Q: The target is a CdiI immunity protein domain-containing protein from Photorhabdus, possibly a single domain of it: MELNRLMFAYFNQDYDIISGPELDDVINDYLDTTNEAMKKNLIQEIASFIHNSENIEKDFQALYYSSSFCPKLWDTTALEFLEHVSKKAQNFLNEHTKKDEYK

The starting design is a 68-residue minibinder: SPPYPRPILNPKQLKIHLKFLKLAREAHENIKALERAVGAGEDVKENTIKLSAAIEYKMQLQRDYLAQ

Predicted starting complex, target first:
């Protein structure tokens, strides 16, 4: 599951030393490492989580409480974070698609 | 800036933290190498198993550190 890998492998105690001090540094580390299929799977997994969740904030905390990421400490919500990640992944994919279209 | 608190560490705690950071960095680079290999279609079945194990190793490393 791509979302689990983002949260447990990238958003960990050492993120600022390894990826960088900002939220986007961690997300960009994932995006720069993974292929197109992995990014598409991440976007689908986020959409499914948001659609199927009765309480996104509670459900996100229940899944990822053991990761180092706490939305409140980043002055955000789980929903805002997930939408931001999905938007960044889609923008990354669109950049590659647009580049192919302009050849 | 990251909002999560980093406590002021005494010299013994700092040595433990730096050891964790070194091991965590090495584990993270291994995860990334496996992700690239799977993404490139290299031995996908074997490398997917290794990737799952590498992620679990990194999660355990963090759990052990936080239990200090």
């Amino acid at each position: 599951m791509e979302l689990n890998r983002l949260m447990f492998a990238y958003f960990n105690q050492d993120y600022d030393i390894i990826s960088g001090p900002e939220l986007d540094d961690v997300i960009n580390d994932y995006l720069d490492t993974t292929n197109e299929a992995m990014k598409k799977n991440l976007i689908q997994e986020i959409a499914s989580f948001i659609h199927n969740s009765e309480n996104i904030e509670k459900d996100f905390q229940a899944l990822y409480y053991s990761s180092s990421f706490c939305p409140k400490l980043w002055d955000t919500t789980a929903l805002e974070f997930l939408e931001h990640v999905s938007k960044k992944a889609q923008n990354f994919l669109n950049e590659h698609t647009k580049k192919d279209e302009y050849k | 800036s990251p909002p999560y608190p980093r406590p002021i560490l005494n010299p013994k705690q700092l040595k433990i933290h730096l050891k964790f950071l070194k091991l965590a960095r090495e584990a993270h680079e291994n995860i990334k190498a496996l992700e690239r290999a799977v993404g490139a279609g290299e031995d996908v079945k074997e490398n997917t198993i290794k990737l799952s194990a590498a992620i679990e190793y990194k999660m355990q490393l963090q759990r052990d550190y936080l239990a200090q």

Where do they meet?

A: The binder's first helix lies along target residues including Tyr10, Ile18, Asp29 and Thr33. Its second helix faces the target's Arg5, Phe8, Ala9, Asn12 and Gln13, and its N-terminal loop reaches the target's Leu73 and Trp74. All structures and binding effects here are computed, not measured. Each variant is compared with the baseline, the best design up to that point.

Q: How would binding shift if the binder took on Lys58Asn?

A: It would likely weaken sharply. Lys58, on the second helix, hydrogen-bonds to the backbone of target Ala9, and with asparagine the binder has no reliable predicted placement. Asparagine can donate a hydrogen bond too, but is probably too short to span this gap. Lysine stays.

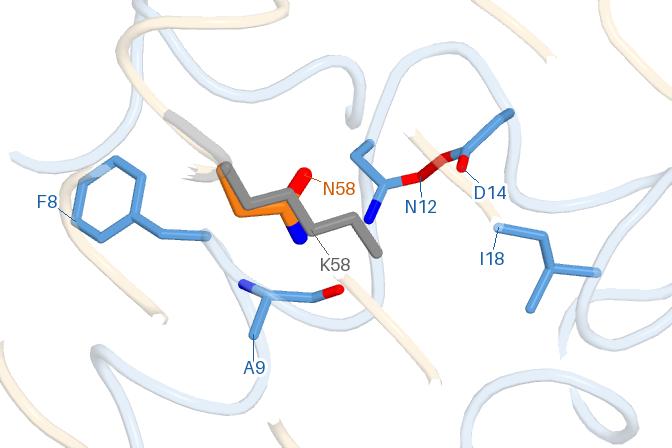
Lys58Asn is overlaid on the baseline pose near target Ala9 and Asn12, with the old side chain gray, the new one orange and target residues blue. Throughout, dashed lines are the polar contacts of just the one model drawn; the text follows the consensus of the predictions, so the two can differ.

Q: Is His28Tyr an upgrade?

A: No, it is a large predicted downgrade. His28, on the first helix, rests against target Tyr10 and Ile18 while hydrogen-bonding to Asp29 and the Ala9 backbone. The variant yields no trustworthy complex. A compact ring with two nitrogens seems suited to linking those partners, whereas tyrosine is longer and has just a hydroxyl at its tip. Histidine is retained.

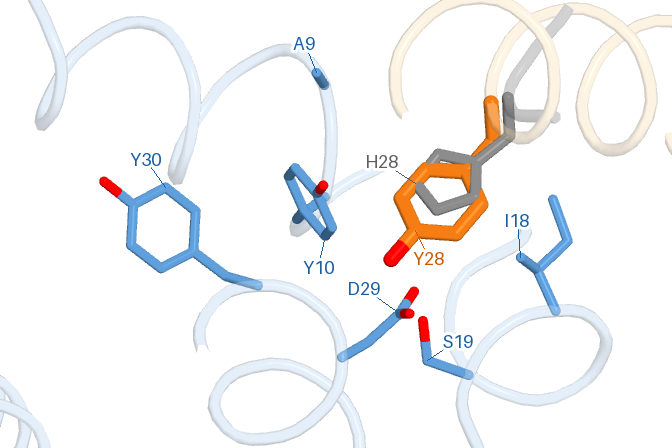
His28Tyr is overlaid on the baseline pose among target Ala9, Tyr10, Ile18 and Asp29.

Q: Summarise the binding consequence of Tyr4His.

A: Enhanced binding is predicted, and this becomes the baseline. In the binder's N-terminal loop, Tyr4 leans on target Leu73, while His4 meets target Tyr15 instead. The binder's Arg25 also stops resting on target Ile18. The smaller, more polar ring may fit this spot more easily, though the contacts offer no clear reason for the gain.

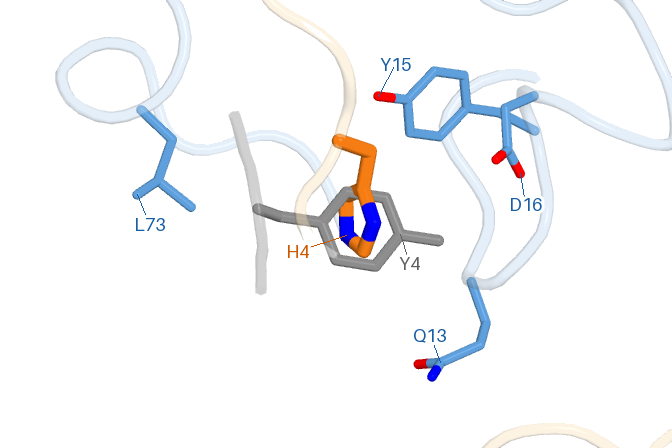
Tyr4His is shown with target Gln13, Tyr15, Asp16 and Leu73.

Q: Would leaving Leu21Lys off the panel mean missing a better binder?

A: No, predicted binding declines steeply, so leucine stays. Leu21, on the first helix, nestles against target Asp14, Ile17 and Ile18. With lysine, the binder's position becomes uncertain. Although lysine could in principle pair with the aspartate, burying its charge against the isoleucines probably costs more than that would return.

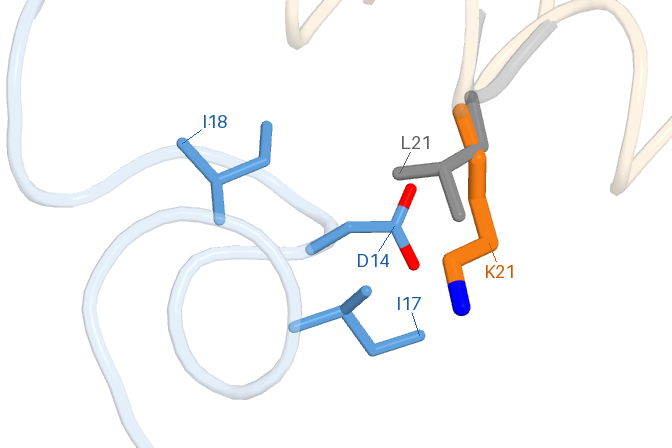
Leu21Lys is overlaid on the baseline pose beside target Asp14, Ile17 and Ile18.

Q: What's the binding outcome of Lys32Ile?

A: A large predicted reduction. Lys32, on the first helix, forms a salt bridge with target Asp29 and lies against Thr33. The variant has no dependable bound arrangement. Isoleucine cannot supply the charge, and its branching near the backbone may also suit the helix less well. The baseline stands.

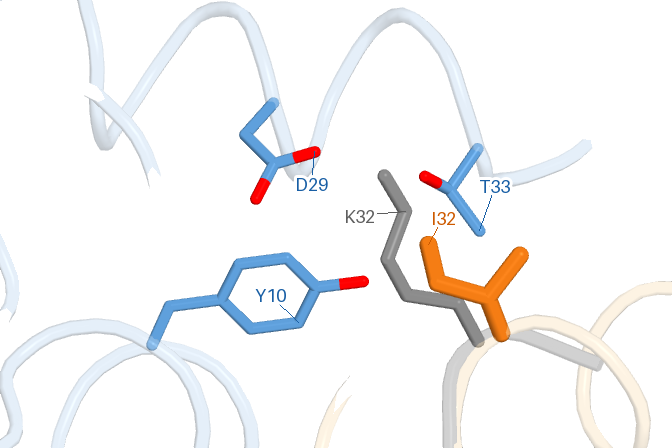
Lys32Ile is overlaid on the baseline pose near target Tyr10, Asp29 and Thr33.

Q: How would binding shift with Lys32Leu?

A: It would likely weaken greatly too. Again, no convincing complex emerges once lysine's contacts with target Asp29 and Thr33 are removed. Leucine is comfortable in helices, so the two replacements together point to the missing salt bridge more than to side-chain shape. Lys32 is kept.

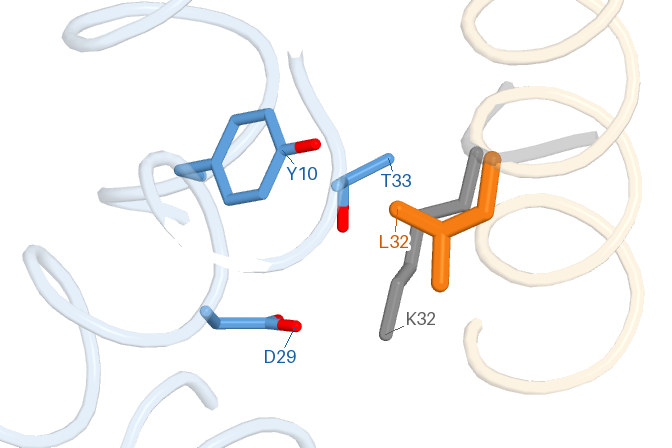
Lys32Leu is overlaid on the baseline pose near target Tyr10, Asp29 and Thr33.

Q: Is Leu51Pro an upgrade?

A: No, it is a severe downgrade in the prediction and is set aside. Leu51, on the second helix, lies against target Arg5, whose long side chain offers some nonpolar surface. The proline variant cannot be placed with confidence. Proline lacks the backbone hydrogen that helices rely on, so it may distort the helix as well as remove that contact.

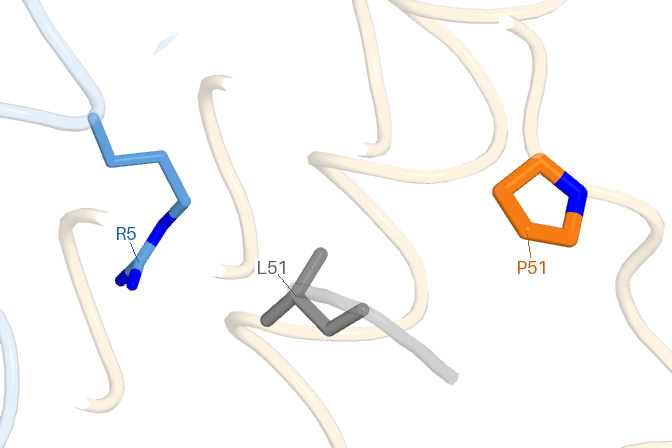
Leu51Pro is overlaid on the baseline pose beside target Arg5.

Q: Sum up what Leu66Phe does to binding.

A: Reduced binding is predicted, so leucine remains. In the baseline, Leu66 touches target Gln13 from the end of the second helix, and phenylalanine does the same. The contacts therefore don't explain the decline, though a rigid ring may be harder to accommodate beside this polar loop.

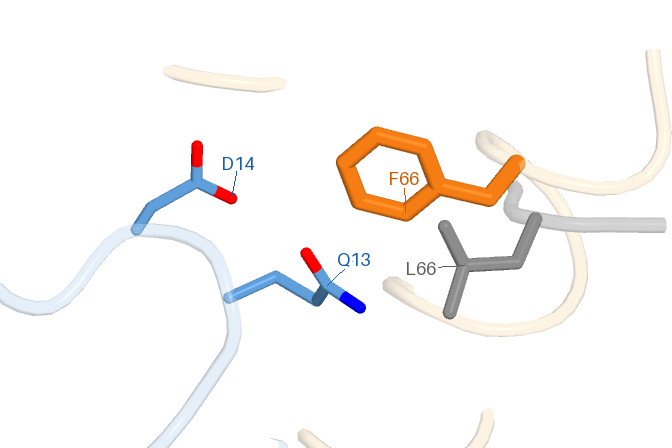
Leu66Phe is shown with target Gln13 and Asp14.

Q: Would skipping Arg25Pro mean missing a better binder?

A: No, binding is expected to fall a long way. In the baseline, Arg25 hydrogen-bonds to the backbone of target Ile17, while the variant finds no well-defined position. Proline cannot donate that bond and probably kinks the first helix between the binder's Leu21 and His28. Either effect could matter, and arginine stays.

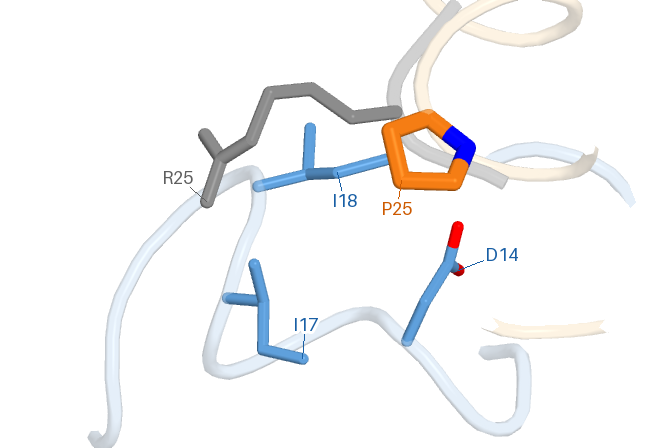
Arg25Pro is shown with target Asp14, Ile17 and Ile18.

Q: What's the binding outcome of Glu35Thr?

A: A predicted reduction. Glu35, on the first helix, fits among target Arg5, Tyr10 and Thr33, making a salt bridge to the arginine and a hydrogen bond to the tyrosine. With threonine the modelled complex is uncertain. A short, neutral side chain cannot pair charges with Arg5 and probably falls short of Tyr10. Glutamate is retained.

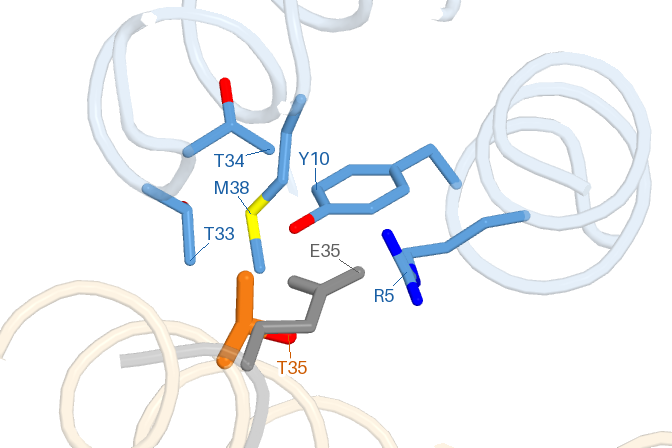
Glu35Thr is shown with target Arg5, Tyr10, Thr33 and Met38.

Q: How would binding shift if the binder took on Glu35Arg?

A: It would likely weaken drastically. Glutamate's links to target Arg5 and Tyr10 give way to a complex with no reliable geometry. Arginine would bring bulk and positive charge next to the target's own arginine, which may be why it fares worse than neutral threonine. The baseline is unchanged.

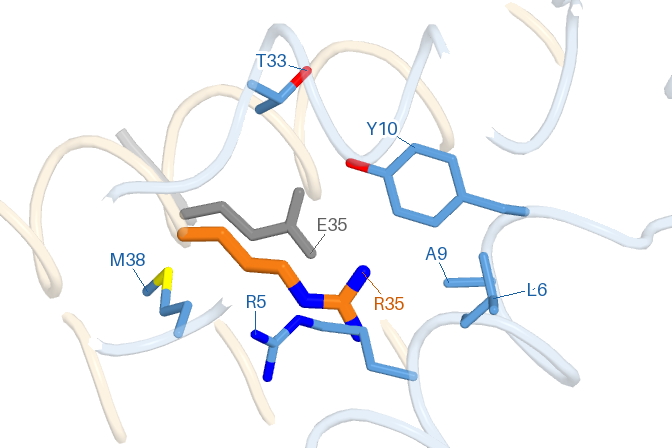
Glu35Arg is overlaid on the baseline pose among target Arg5, Tyr10, Thr33 and Met38.

Q: Is Lys58Gly an upgrade?

A: No, it is a major predicted downgrade. In this baseline, Lys58 bonds to the backbone of target Ala9 and also rests on Asn12. Glycine leaves the binder's placement unresolved. Like asparagine, it lacks lysine's reach, the likely shared problem, and its flexibility may loosen the helix too. Lysine stays.

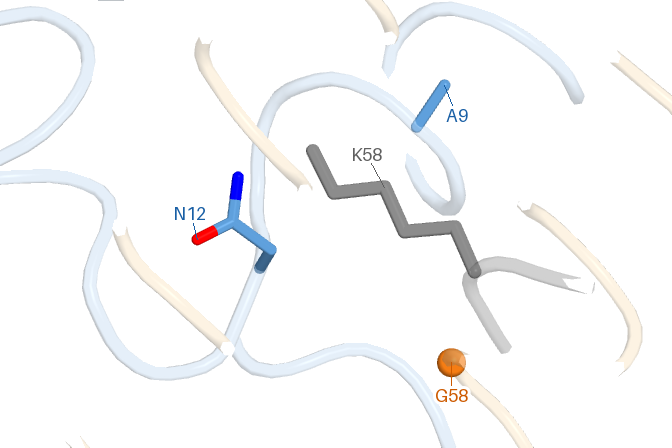
Lys58Gly is overlaid on the baseline pose near target Ala9 and Asn12.

Q: Summarise the binding consequence of Ser52Asp.

A: Enhanced binding is predicted, and Asp52 joins His4 in the baseline. Neither serine nor aspartate makes a lasting target contact from this position on the second helix, so direct contacts don't account for the gain. An effect on the binder's own stability or charge distribution is possible.

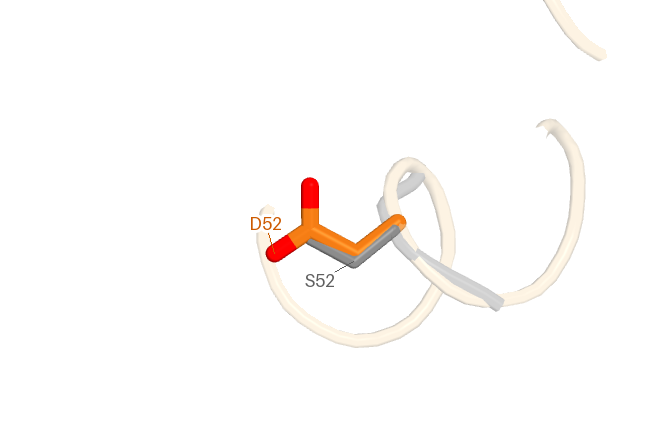
Ser52Asp is shown with no target residue near enough to be drawn.

Q: Would leaving Gln62Arg off the panel mean missing a better binder?

A: Yes, it is predicted to bind far better, and it enters the baseline. Gln62, on the second helix, touches target Gln13 and hydrogen-bonds to its backbone. Arg62 lies along target Asn12 and Gln13 and hydrogen-bonds to Ser68 and the backbone of Ser66. Its length and donor-rich tip plausibly let it tie into another target loop. Elsewhere, binder His17 gains contact with target Asp14, while binder Pro2 and Phe20 lose theirs with target Trp74 and Gln13, respectively.

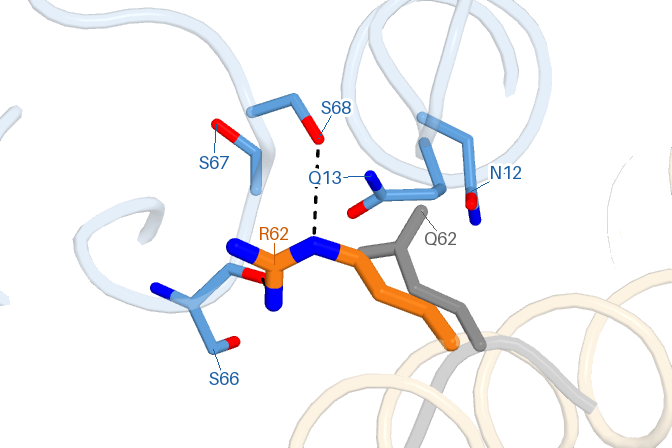
Gln62Arg is shown with target Asn12, Gln13, Ser66, Ser67 and Ser68.

Q: What's the binding outcome of Arg62His?

A: A large predicted reduction. His62 still touches target Asn12 and Gln13 and adds Asp14, but the hydrogen bonds to Ser66 and Ser68 disappear. Target Asp14 also loses its salt bridge with binder Arg6, along with its hydrogen bond and packing with binder His17. Histidine seems too short for the serine loop and may disturb the arrangement around Asp14. Arg62 stays.

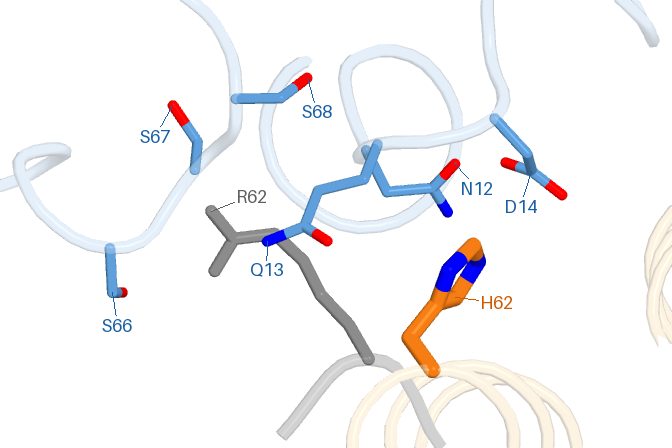
Arg62His is shown with target Asn12, Gln13, Asp14, Ser66 and Ser68.

Q: How would binding shift with Glu35Lys?

A: It would likely weaken sharply, so glutamate remains. Glu35 still engages target Arg5, Tyr10 and Thr33 in the baseline, whereas the lysine variant has no credible bound position. As with arginine, attraction to Arg5 presumably turns into repulsion. Removing the negative charge appears costly here, and reversing it more so.

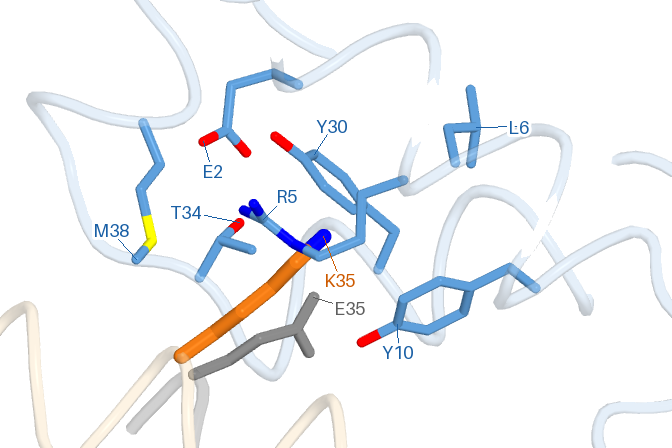
Glu35Lys is overlaid on the baseline pose near target Arg5, Tyr10 and Met38.

Q: Which design comes out best overall?

A: The one carrying Tyr4His, Ser52Asp and Gln62Arg: SPPHPRPILNPKQLKIHLKFLKLAREAHENIKALERAVGAGEDVKENTIKLDAAIEYKMQLRRDYLAQ

It is predicted to bind far better than the start, with a confidently modelled interface. In this complex His4 rests on target Leu73, so its earlier contact with Tyr15 is a doubtful explanation for its benefit.

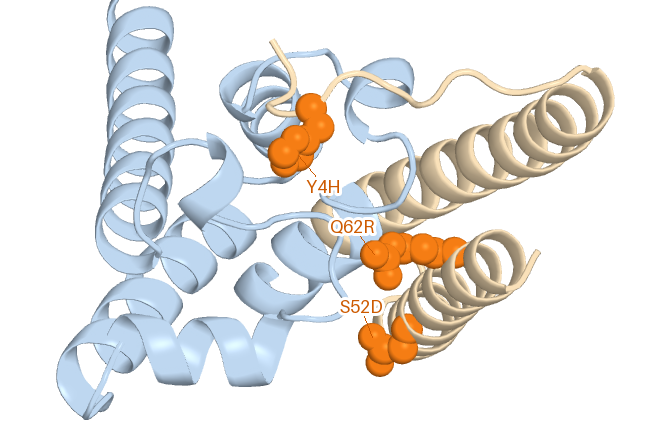
The whole final complex shows the target in pale blue and the binder in pale orange, with the side chains from Tyr4His, Ser52Asp and Gln62Arg as orange spheres.

Q: What does this target want from a binder?

A: On the first helix, the predictions favor a nonpolar Leu21 against target Ile17 and Ile18, and a compact, hydrogen-bonding His28 beside target Tyr10 and Asp29. They also favor matched charges, with positive Lys32 facing target Asp29 and negative Glu35 facing target Arg5.

On the second helix, they favor long hydrogen-bond donors: Lys58 for the target's Ala9 backbone, and Arg62 for its Ser66 and Ser68. The binder's His4 and Asp52 help for less evident reasons, and leucine is preferred to phenylalanine at 66.

They weigh against shortening those long donors, removing or reversing the paired charges, putting lysine against the isoleucine patch, enlarging His28 to tyrosine, or placing proline in the helices at 25 or 51.